The surface covered by this nanobody was a mostly helical patch on a VapC family toxin from a type II toxin-antitoxin system of an unclassified Okeania. It combined nonpolar side chains, including a tryptophan, a proline and leucines, with polar groups available for hydrogen bonding. All structures and binding effects described here were inferred by computation, not observed in experiments.

Target sequence: MSKFVVDANVAIKWVIPEIQTELVLSLLNNQDNLLLVPDFFFPEIGNILWKRVRRGEMNITQAQLSLDTLKSVDIKVFPSEPLIKSALDIAYRINQAVYDCVYLSLAINHQCLMVKSIQN

Starting nanobody: QVQLQESGGGLVQAGGSLRLSCAASGQTSRIQIMGWFRQAPGKEREFVALIWKRNGGTYYADSVQGRFTISRDNAETTVYLQMNSLKPEDTAVYYCAANLGLNVLEIEGWDYWGQGTQVTVSS

Here is the predicted structure of the unmutated complex.
């Protein structure tokens, strides 16, 4: 059983058609994969969908359907509070946002890889 | 590969009921979502209903909400569409579809399709 921490920008690509990579799709298709996220993951998804609705790129019905579809995936949600001191230390050491470092802290805690989308 | 076979179509009077079945075979463990679409003469294929494999949740087109029910058997290889209070505008070829991913917003996201079953609702 392989474990992966998945950020919201990767998971959103499962439900909204954009540039896709084979790795992103393979995480979904392998039934033995355990997908891990911090508890603010779904609020992040909600905000991504809301921004698309606000920009007129989708309507609220489509956004709700996408959210329900993503919730159908077996994703294990972990409280972020126990990770915050480690995440802050990581953020200090590598000069990155604490939100991103919570994902990294979760991956370190579970001794697994983090899957992050390519940006720019 | 996944194969889908619909059955249960036919002729029915307005106000009547029909139950469609869709049997999935082959590599069915990779299916994330099963759904029903329909295509009336001269129209584009349109979404009717879906069911998410993992949690059994359902979603319906506005035109069929409250009249149609999508369900599945315990083995999750057969999906049903119970159609009640049928209207002449429900006349169409009904297609079963399987989605190996999570893109339900576009018809291109649905990977496998059955050959269709005709439903005709007479007035």
């Amino acid at each position: 059983m392989s474990k992966f921490v998945v950020d919201a920008n990767v998971a959103i690509k499962w439900v909204i058609p954009e540039i896709q990579t084979e790795l992103v799709l393979s995480l979904l298709n392998n039934q033995d994969n355990l997908l891990l996220v911090p508890d603010f993951f779904f609020p992040e998804i909600g905000n991504i969908l809301w921004k698309r609705v606000r920009r007129g790129e989708m309507n609220i019905t489509q956004a709700q359907l996408s959210l329900d579809t993503l919730k159908s995936v077996d994703i294990k949600v972990f409280p972020s509070e126990p990770l915050i001191k480690s995440a802050l230390d990581i953020a200090y050491r590598i000069n990155q946002a604490v939100y991103d470092c919570v994902y990294l802290s979760l991956a370190i805690n579970h001794q697994c890889l983090m899957v992050k989308s390519i940006q720019n | 590969q996944v194969q889908l076979q619909e059955s249960g179509g036919g002729l029915v009077q307005a106000g009547g009921s029909l139950r469609l079945s869709c049997a999935a075979s082959g590599q069915t463990s990779r299916i994330q979502i099963m759904g029903w679409f329909r295509q009336a003469p001269g129209k584009e294929r349109e979404f009717v209903a879906l069911i998410w494999k993992r949690n059994g949740g359902t979603y319906y087109a506005d035109s069929v909400q409250g009249r149609f029910t999508i369900s599945r058997d315990n083995a999750e290889t057969t999906v049903y569409l119970q159609m009640n209070s049928l209207k002449p505008e429900d006349t169409a070829v009904y297609y079963c579809a399987a989605n190996l991913g999570l893109n339900v917003l576009e018809i291109e996201g649905w990977d496998y399709w059955g050959q269709g079953t005709q439903v005709t609702v007479s007035s």

Residues are numbered sequentially along each chain, without an antibody numbering scheme. In the starting model, the binder's CDR2 lay against a target helix. Its Trp52 packed against target Leu65, Asp68, Thr69 and Ser72 and hydrogen-bonded to Thr69, while binder Asn55 met target Ser72 and binder Tyr59 met target Leu65.

In CDR3, Leu102 sat among target Trp14, Val15, Leu28 and Thr69. Binder Asn103 and Glu106 rested on target Pro17, and binder Val104 and Leu105 covered target Leu65, with Leu105 also reaching target Gln62.

## Variant 1: L100F and N103H

The L100F/N103H variant's predicted affinity for the target decreased relative to the starting design. Binder Leu100 had only grazed target Asn29, while binder Asn103 had lain against target Pro17. Both edits put rings into CDR3, which may have been hard to accommodate, but the variant could not be placed reliably enough to tell. The starting design remained the running best.

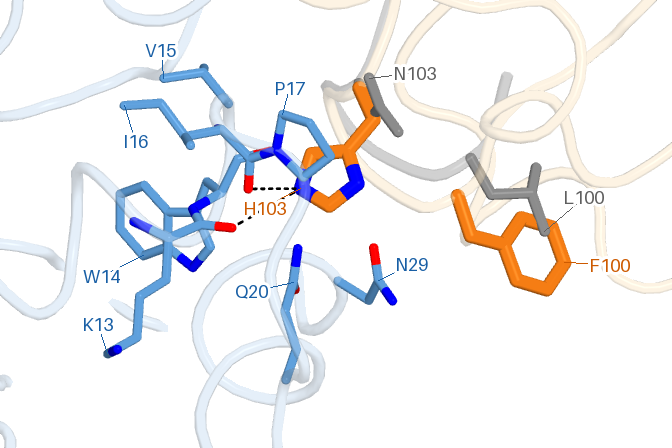
The L100F and N103H edits near target Trp14, Pro17 and Asn29, with old side chains in gray, new ones in orange and target residues in blue. Here and below, any dashes link polar atoms that lie close in one sampled model; a bond that most other predictions lack is treated as absent in the text.

## Variant 2: G101P and N103Q

For the G101P/N103Q variant, the computed binding affinity declined sharply. Binder Gly101 had made no lasting target contact, but it adjoined Leu102 in the loop. Proline restricts the backbone where glycine leaves it free, so it may have distorted CDR3, while glutamine lengthened the side chain facing target Pro17. No dependable model of the complex emerged, and both edits were dropped.

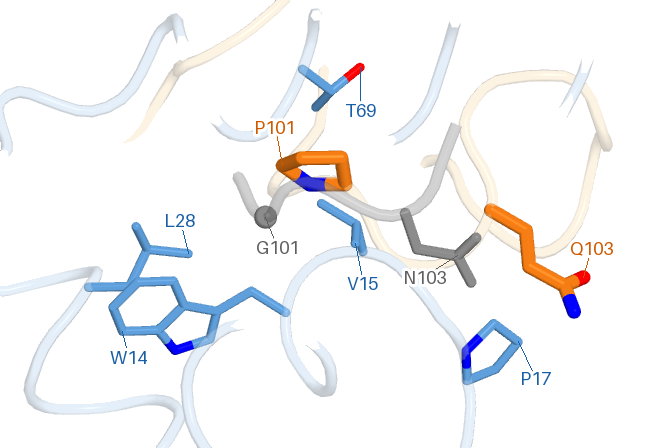
G101P and N103Q, laid onto the earlier design's pose, with target Trp14, Pro17 and Leu28.

## Variant 3: R30G and W52R

Due to R30G and W52R, the modelled interaction was undermined. Binder Arg30 had merely brushed target Asn29, whereas binder Trp52 had spread across the target helix from Leu65 to Ser72. Trading that broad ring for a flexible, charged chain was a plausible cause, although the edits were not separated and the new binding geometry was uncertain. Neither was kept.

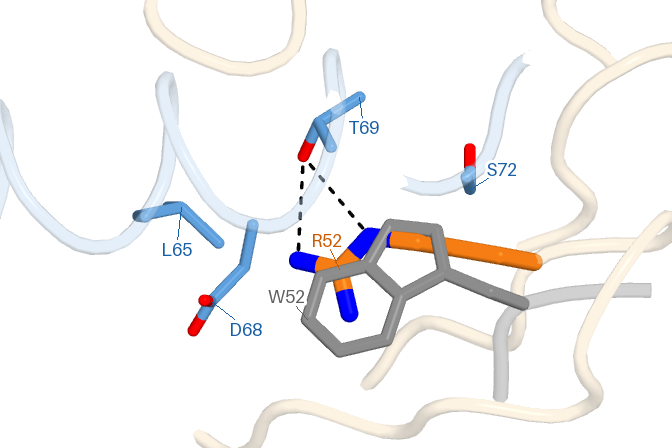
W52R beside target Leu65, Asp68, Thr69 and Ser72.

## Variant 4: Q32F and L105Y

The Q32F/L105Y variant's predicted affinity for the target decreased greatly. Binder Gln32 had been in marginal contact with target Leu28, and binder Leu105 had fitted against target Gln62 and Leu65. An aromatic ring may have been too bulky at either site, but the new contacts could not be established. The running best was unchanged.

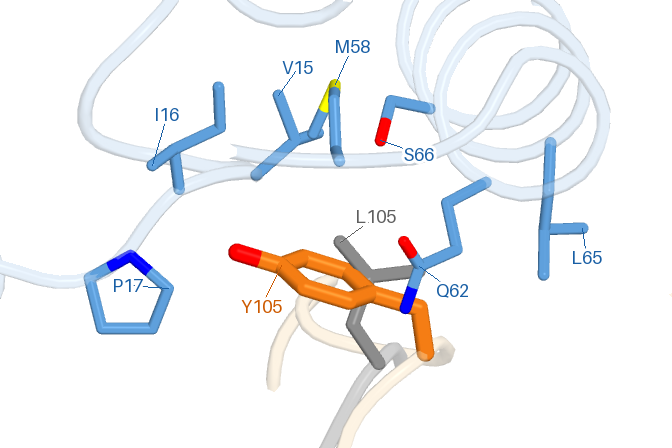
L105Y with target Pro17, Met58, Gln62 and Leu65.

## Variant 5: R54K

For the R54K variant, the expected binding affinity held roughly steady. Binder Arg54 had skimmed target Gln31, Ser72, Val73 and Asp74, and lysine stayed just as loosely beside Ser72 and Asp74. Exchanging one long, positive side chain for another apparently mattered little where neither was closely engaged. The edit was not carried forward.

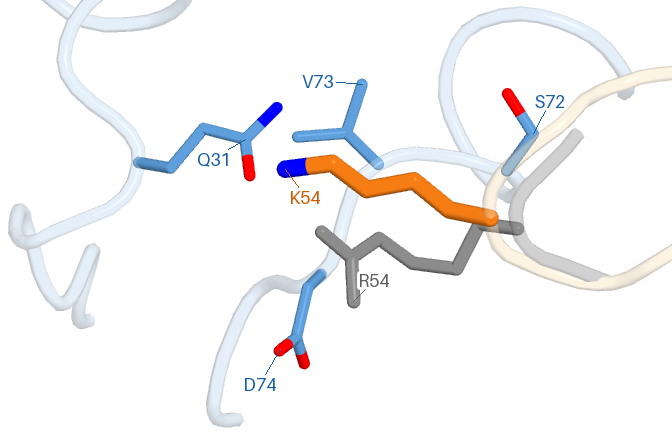
R54K near target Gln31, Ser72, Val73 and Asp74.

## Variant 6: W52Y

Due to W52Y, the predicted interaction was reinforced. Binder Tyr52 gave up the tryptophan's contact with target Leu65 but still lay against Asp68, Thr69 and Ser72. It kept the hydrogen bond to the Thr69 side chain and added one to that residue's backbone. A ring tipped with a hydroxyl seemed well suited to this polar stretch of helix, and the variant became the running best.

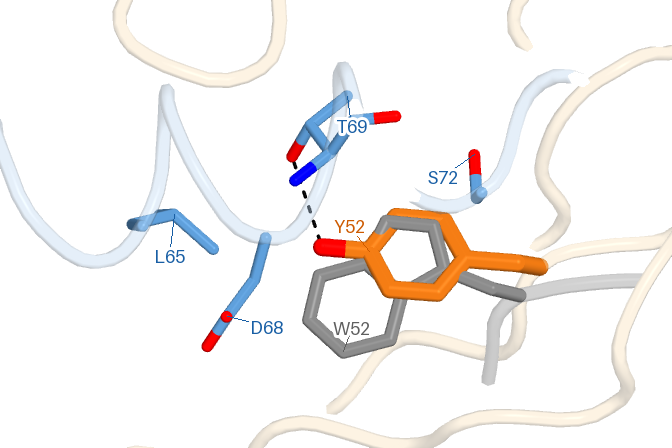
W52Y with target Leu65, Asp68, Thr69 and Ser72.

## Variant 7: L102E and L105Y

The L102E/L105Y variant's computed affinity for the target fell steeply. In the running best, binder Leu102 was nestled among target Trp14, Val15, Leu28, Thr69 and Val73. Burying a glutamate in such largely nonpolar surroundings would be costly, since its charge would have to shed water. Tyrosine at binder position 105 may also have crowded target Gln62 and Leu65. The complex was too uncertain to apportion blame, and both edits were discarded.

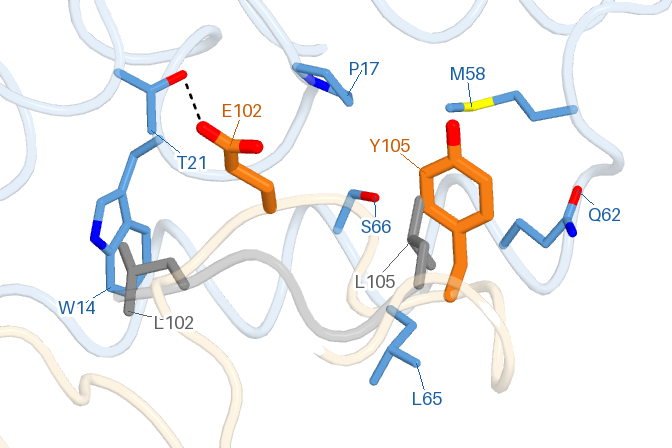
L102E and L105Y with target Trp14, Pro17, Gln62 and Leu65.

## Variant 8: N103V and L105A

For the N103V/L105A variant, the predicted binding affinity declined. Binder Val103 touched target Val15 and Pro17 but lacked the backbone-to-backbone hydrogen bond that Asn103 had made with target Trp14. Binder Ala105 stayed against target Gln62 and hydrogen-bonded to it through its own backbone, but no longer reached Leu65.

Elsewhere, binder Leu102 lost target Val15 and Val73, and binder Glu106 lost target Pro17. New contacts from binder Tyr52 and Tyr59 to target Asp68, and from binder Val104 to target Thr69, apparently did not compensate. The pair was not adopted.

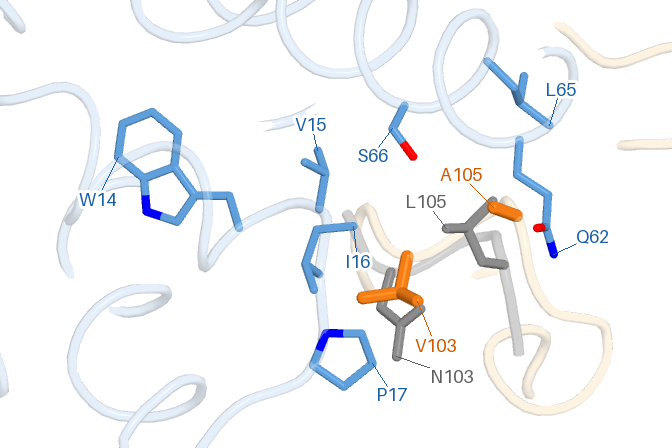
N103V and L105A near target Trp14, Val15, Pro17, Gln62 and Leu65.

## Variant 9: L105A

With L105A alone, the modelled interaction was weakened. The shorter side chain retained target Gln62 but let go of Leu65. Binder Leu102 gained a backbone-to-backbone hydrogen bond with target Trp14 while losing Val73, and binder Val104 picked up target Thr69. In this background, the lost nonpolar packing probably outweighed those gains, so the W52Y design remained the running best.

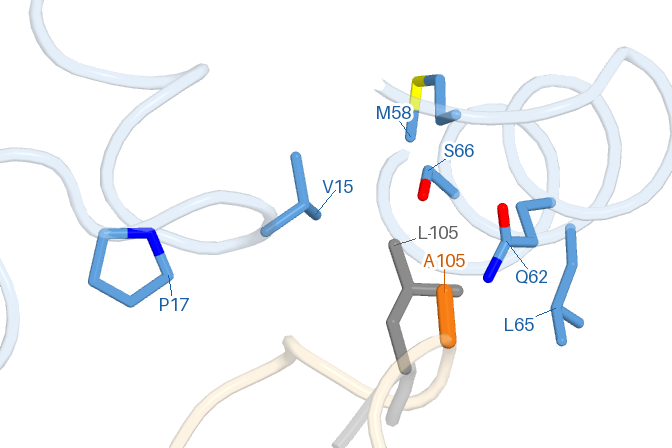
L105A beside target Met58, Gln62, Leu65 and Ser66.

## Variant 10: R54L and L105S

The R54L/L105S variant's expected affinity for the target decreased markedly. Leucine put a greasy group where binder Arg54 had hovered by target Ser72, Val73 and Asp74, and serine put a small polar group where binder Leu105 had covered target Gln62 and Leu65. Either could have been a chemical mismatch, though no trustworthy bound arrangement was found. Neither edit was retained.

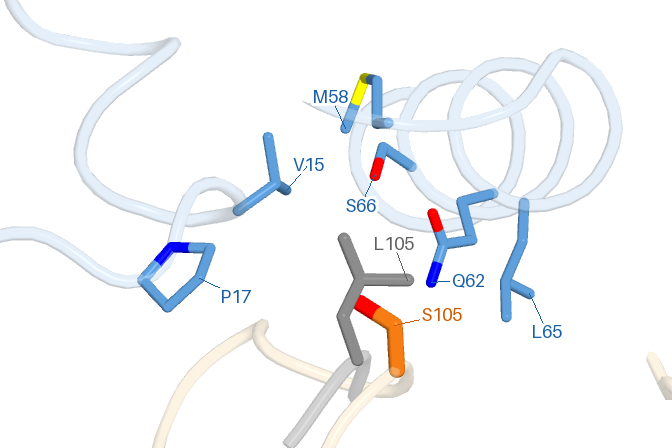
L105S, superimposed on the earlier design's pose, with target Gln62, Leu65 and Ser66.

## Variant 11: Q32R and R54S

For the Q32R/R54S variant, the predicted binding affinity improved. Where binder Gln32 had scarcely reached target Leu28, Arg32 packed against it and hydrogen-bonded to its backbone and to target Asn29. Binder Ser54 replaced the arginine's glancing contacts with a hydrogen bond to the backbone of target Ser72.

Loosely engaged positions thus acquired defined polar partners, which seemed to outweigh binder Leu102 losing target Val15 and binder Glu106 losing target Pro17. Neither edit could be credited alone, and both joined W52Y in the running best.

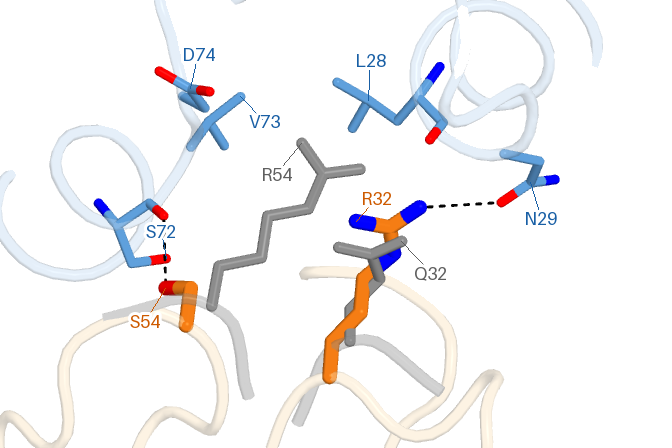
Q32R and R54S with target Leu28, Asn29, Ser72 and Asp74.

## Variant 12: Y52F

Due to Y52F, the computed interaction was undermined. Binder Phe52 still rested on target Asp68, Thr69 and Ser72, but the hydrogen bonds to the side chain and backbone of Thr69 disappeared. Because phenylalanine is tyrosine without its hydroxyl, this comparison pointed to the value of that group. Tyr52 stayed in the running best.

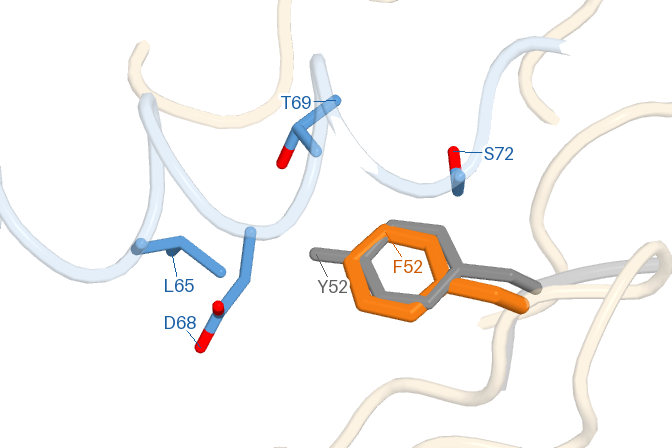
Y52F against target Leu65, Asp68, Thr69 and Ser72.

## Variant 13: R32A and L102F

The R32A/L102F variant's predicted affinity for the target dropped far below that of the running best. Alanine removed the binder side chain that had bonded to target Leu28 and Asn29, and phenylalanine may have overfilled the space that binder Leu102 occupied among target Trp14, Leu28 and Thr69. With the variant's placement unresolved, either explanation remained possible. Both edits were left behind.

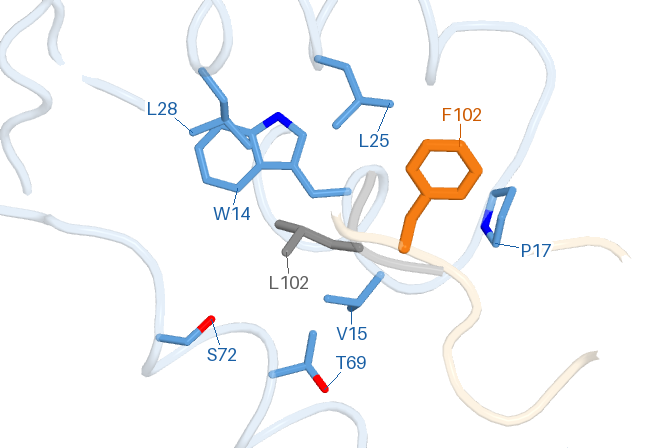
L102F, overlaid on the earlier design's pose, with target Trp14, Val15, Leu28 and Thr69.

## Variant 14: I33V and L105A

For the I33V/L105A variant, the modelled binding affinity improved. Binder Ile33 had lightly touched target Thr69, and Val33 made no persistent contact. Binder Ala105 preserved the packing against both target Gln62 and Leu65, and its backbone hydrogen-bonded to Gln62. Binder Tyr52 gained a hydrogen bond to target Asp68, binder Tyr59 settled against the same residue, and binder Val104 reached target Thr69, although binder Arg32 lost its bond to the target Leu28 backbone.

L105A had earlier cost the Leu65 contact and lowered predicted affinity. Here the smaller residues may have let the binder seat differently, but Q32R and R54S were also present, so the reversal could not be assigned to I33V alone. This variant became the running best.

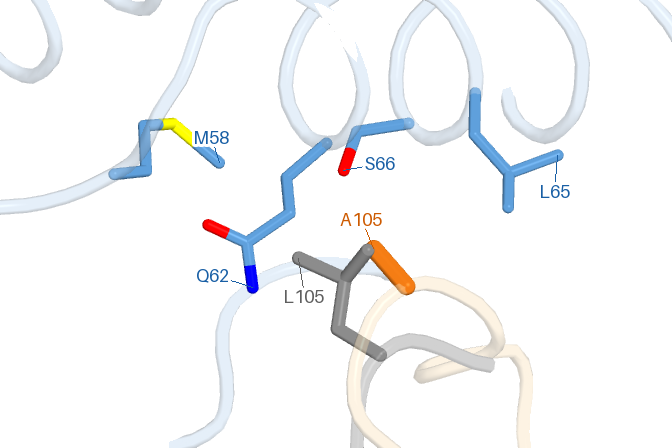
L105A with target Met58, Gln62, Leu65 and Ser66.

## Variant 15: R32N

Due to R32N, the predicted interaction was weakened. In the running best, binder Arg32 hydrogen-bonded to target Asn29 and the backbone of target Leu25. Asn32 only brushed target Leu28 and Asn29, suggesting that a polar side chain also needed length here. Binder Leu102 regained contact with target Leu28, but that was apparently not enough, and Arg32 was retained.

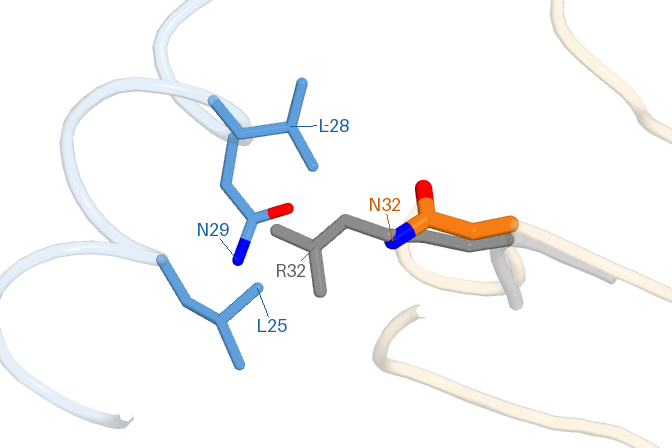
R32N near target Leu25, Leu28 and Asn29.

## The resulting design

The best design overall was variant 14, carrying Q32R, I33V, W52Y, R54S and L105A. It was predicted to bind far better than the starting nanobody, and its interface was modelled with confidence.

Final sequence: QVQLQESGGGLVQAGGSLRLSCAASGQTSRIRVMGWFRQAPGKEREFVALIYKSNGGTYYADSVQGRFTISRDNAETTVYLQMNSLKPEDTAVYYCAANLGLNVAEIEGWDYWGQGTQVTVSS

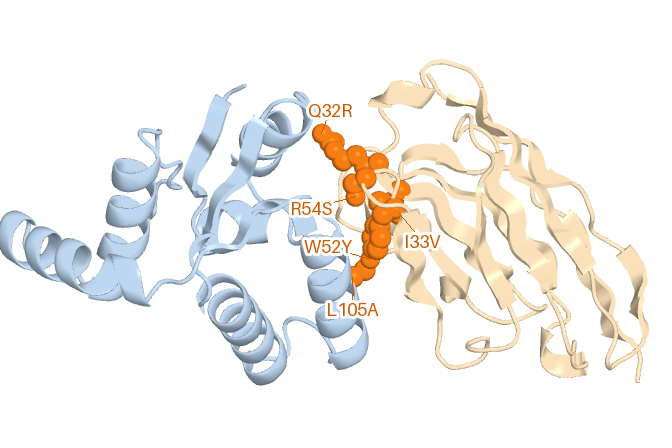
The whole final complex, with the target in pale blue, the binder in pale orange and the side chains that differ from the start as orange spheres.

## What this target wanted from a binder

The predictions favored tyrosine at binder position 52, with its ring against the helix and its hydroxyl available to target Asp68 and Thr69, supported by binder Asn55 and Tyr59. They also favored a long hydrogen-bond donor, arginine, at position 32 to reach target Leu25 and Asn29, accompanied by a small polar serine at position 54 beside target Ser72.

In CDR3, the favored arrangement placed binder Leu102 against target Trp14 and Thr69, binder Asn103 against target Pro17, and binder Val104 against target Leu65 and Thr69. Position 105 suited an aliphatic side chain that kept contact with target Gln62 and Leu65, with alanine favored only in the design that also carried Val33, Arg32 and Ser54.

The predictions argued most directly against removing the hydroxyl at binder position 52 or shortening Arg32. More tentatively, because these edits came in pairs, they disfavored proline at 101, charge or extra bulk at 102, replacement of Asn103, and tyrosine or serine at 105.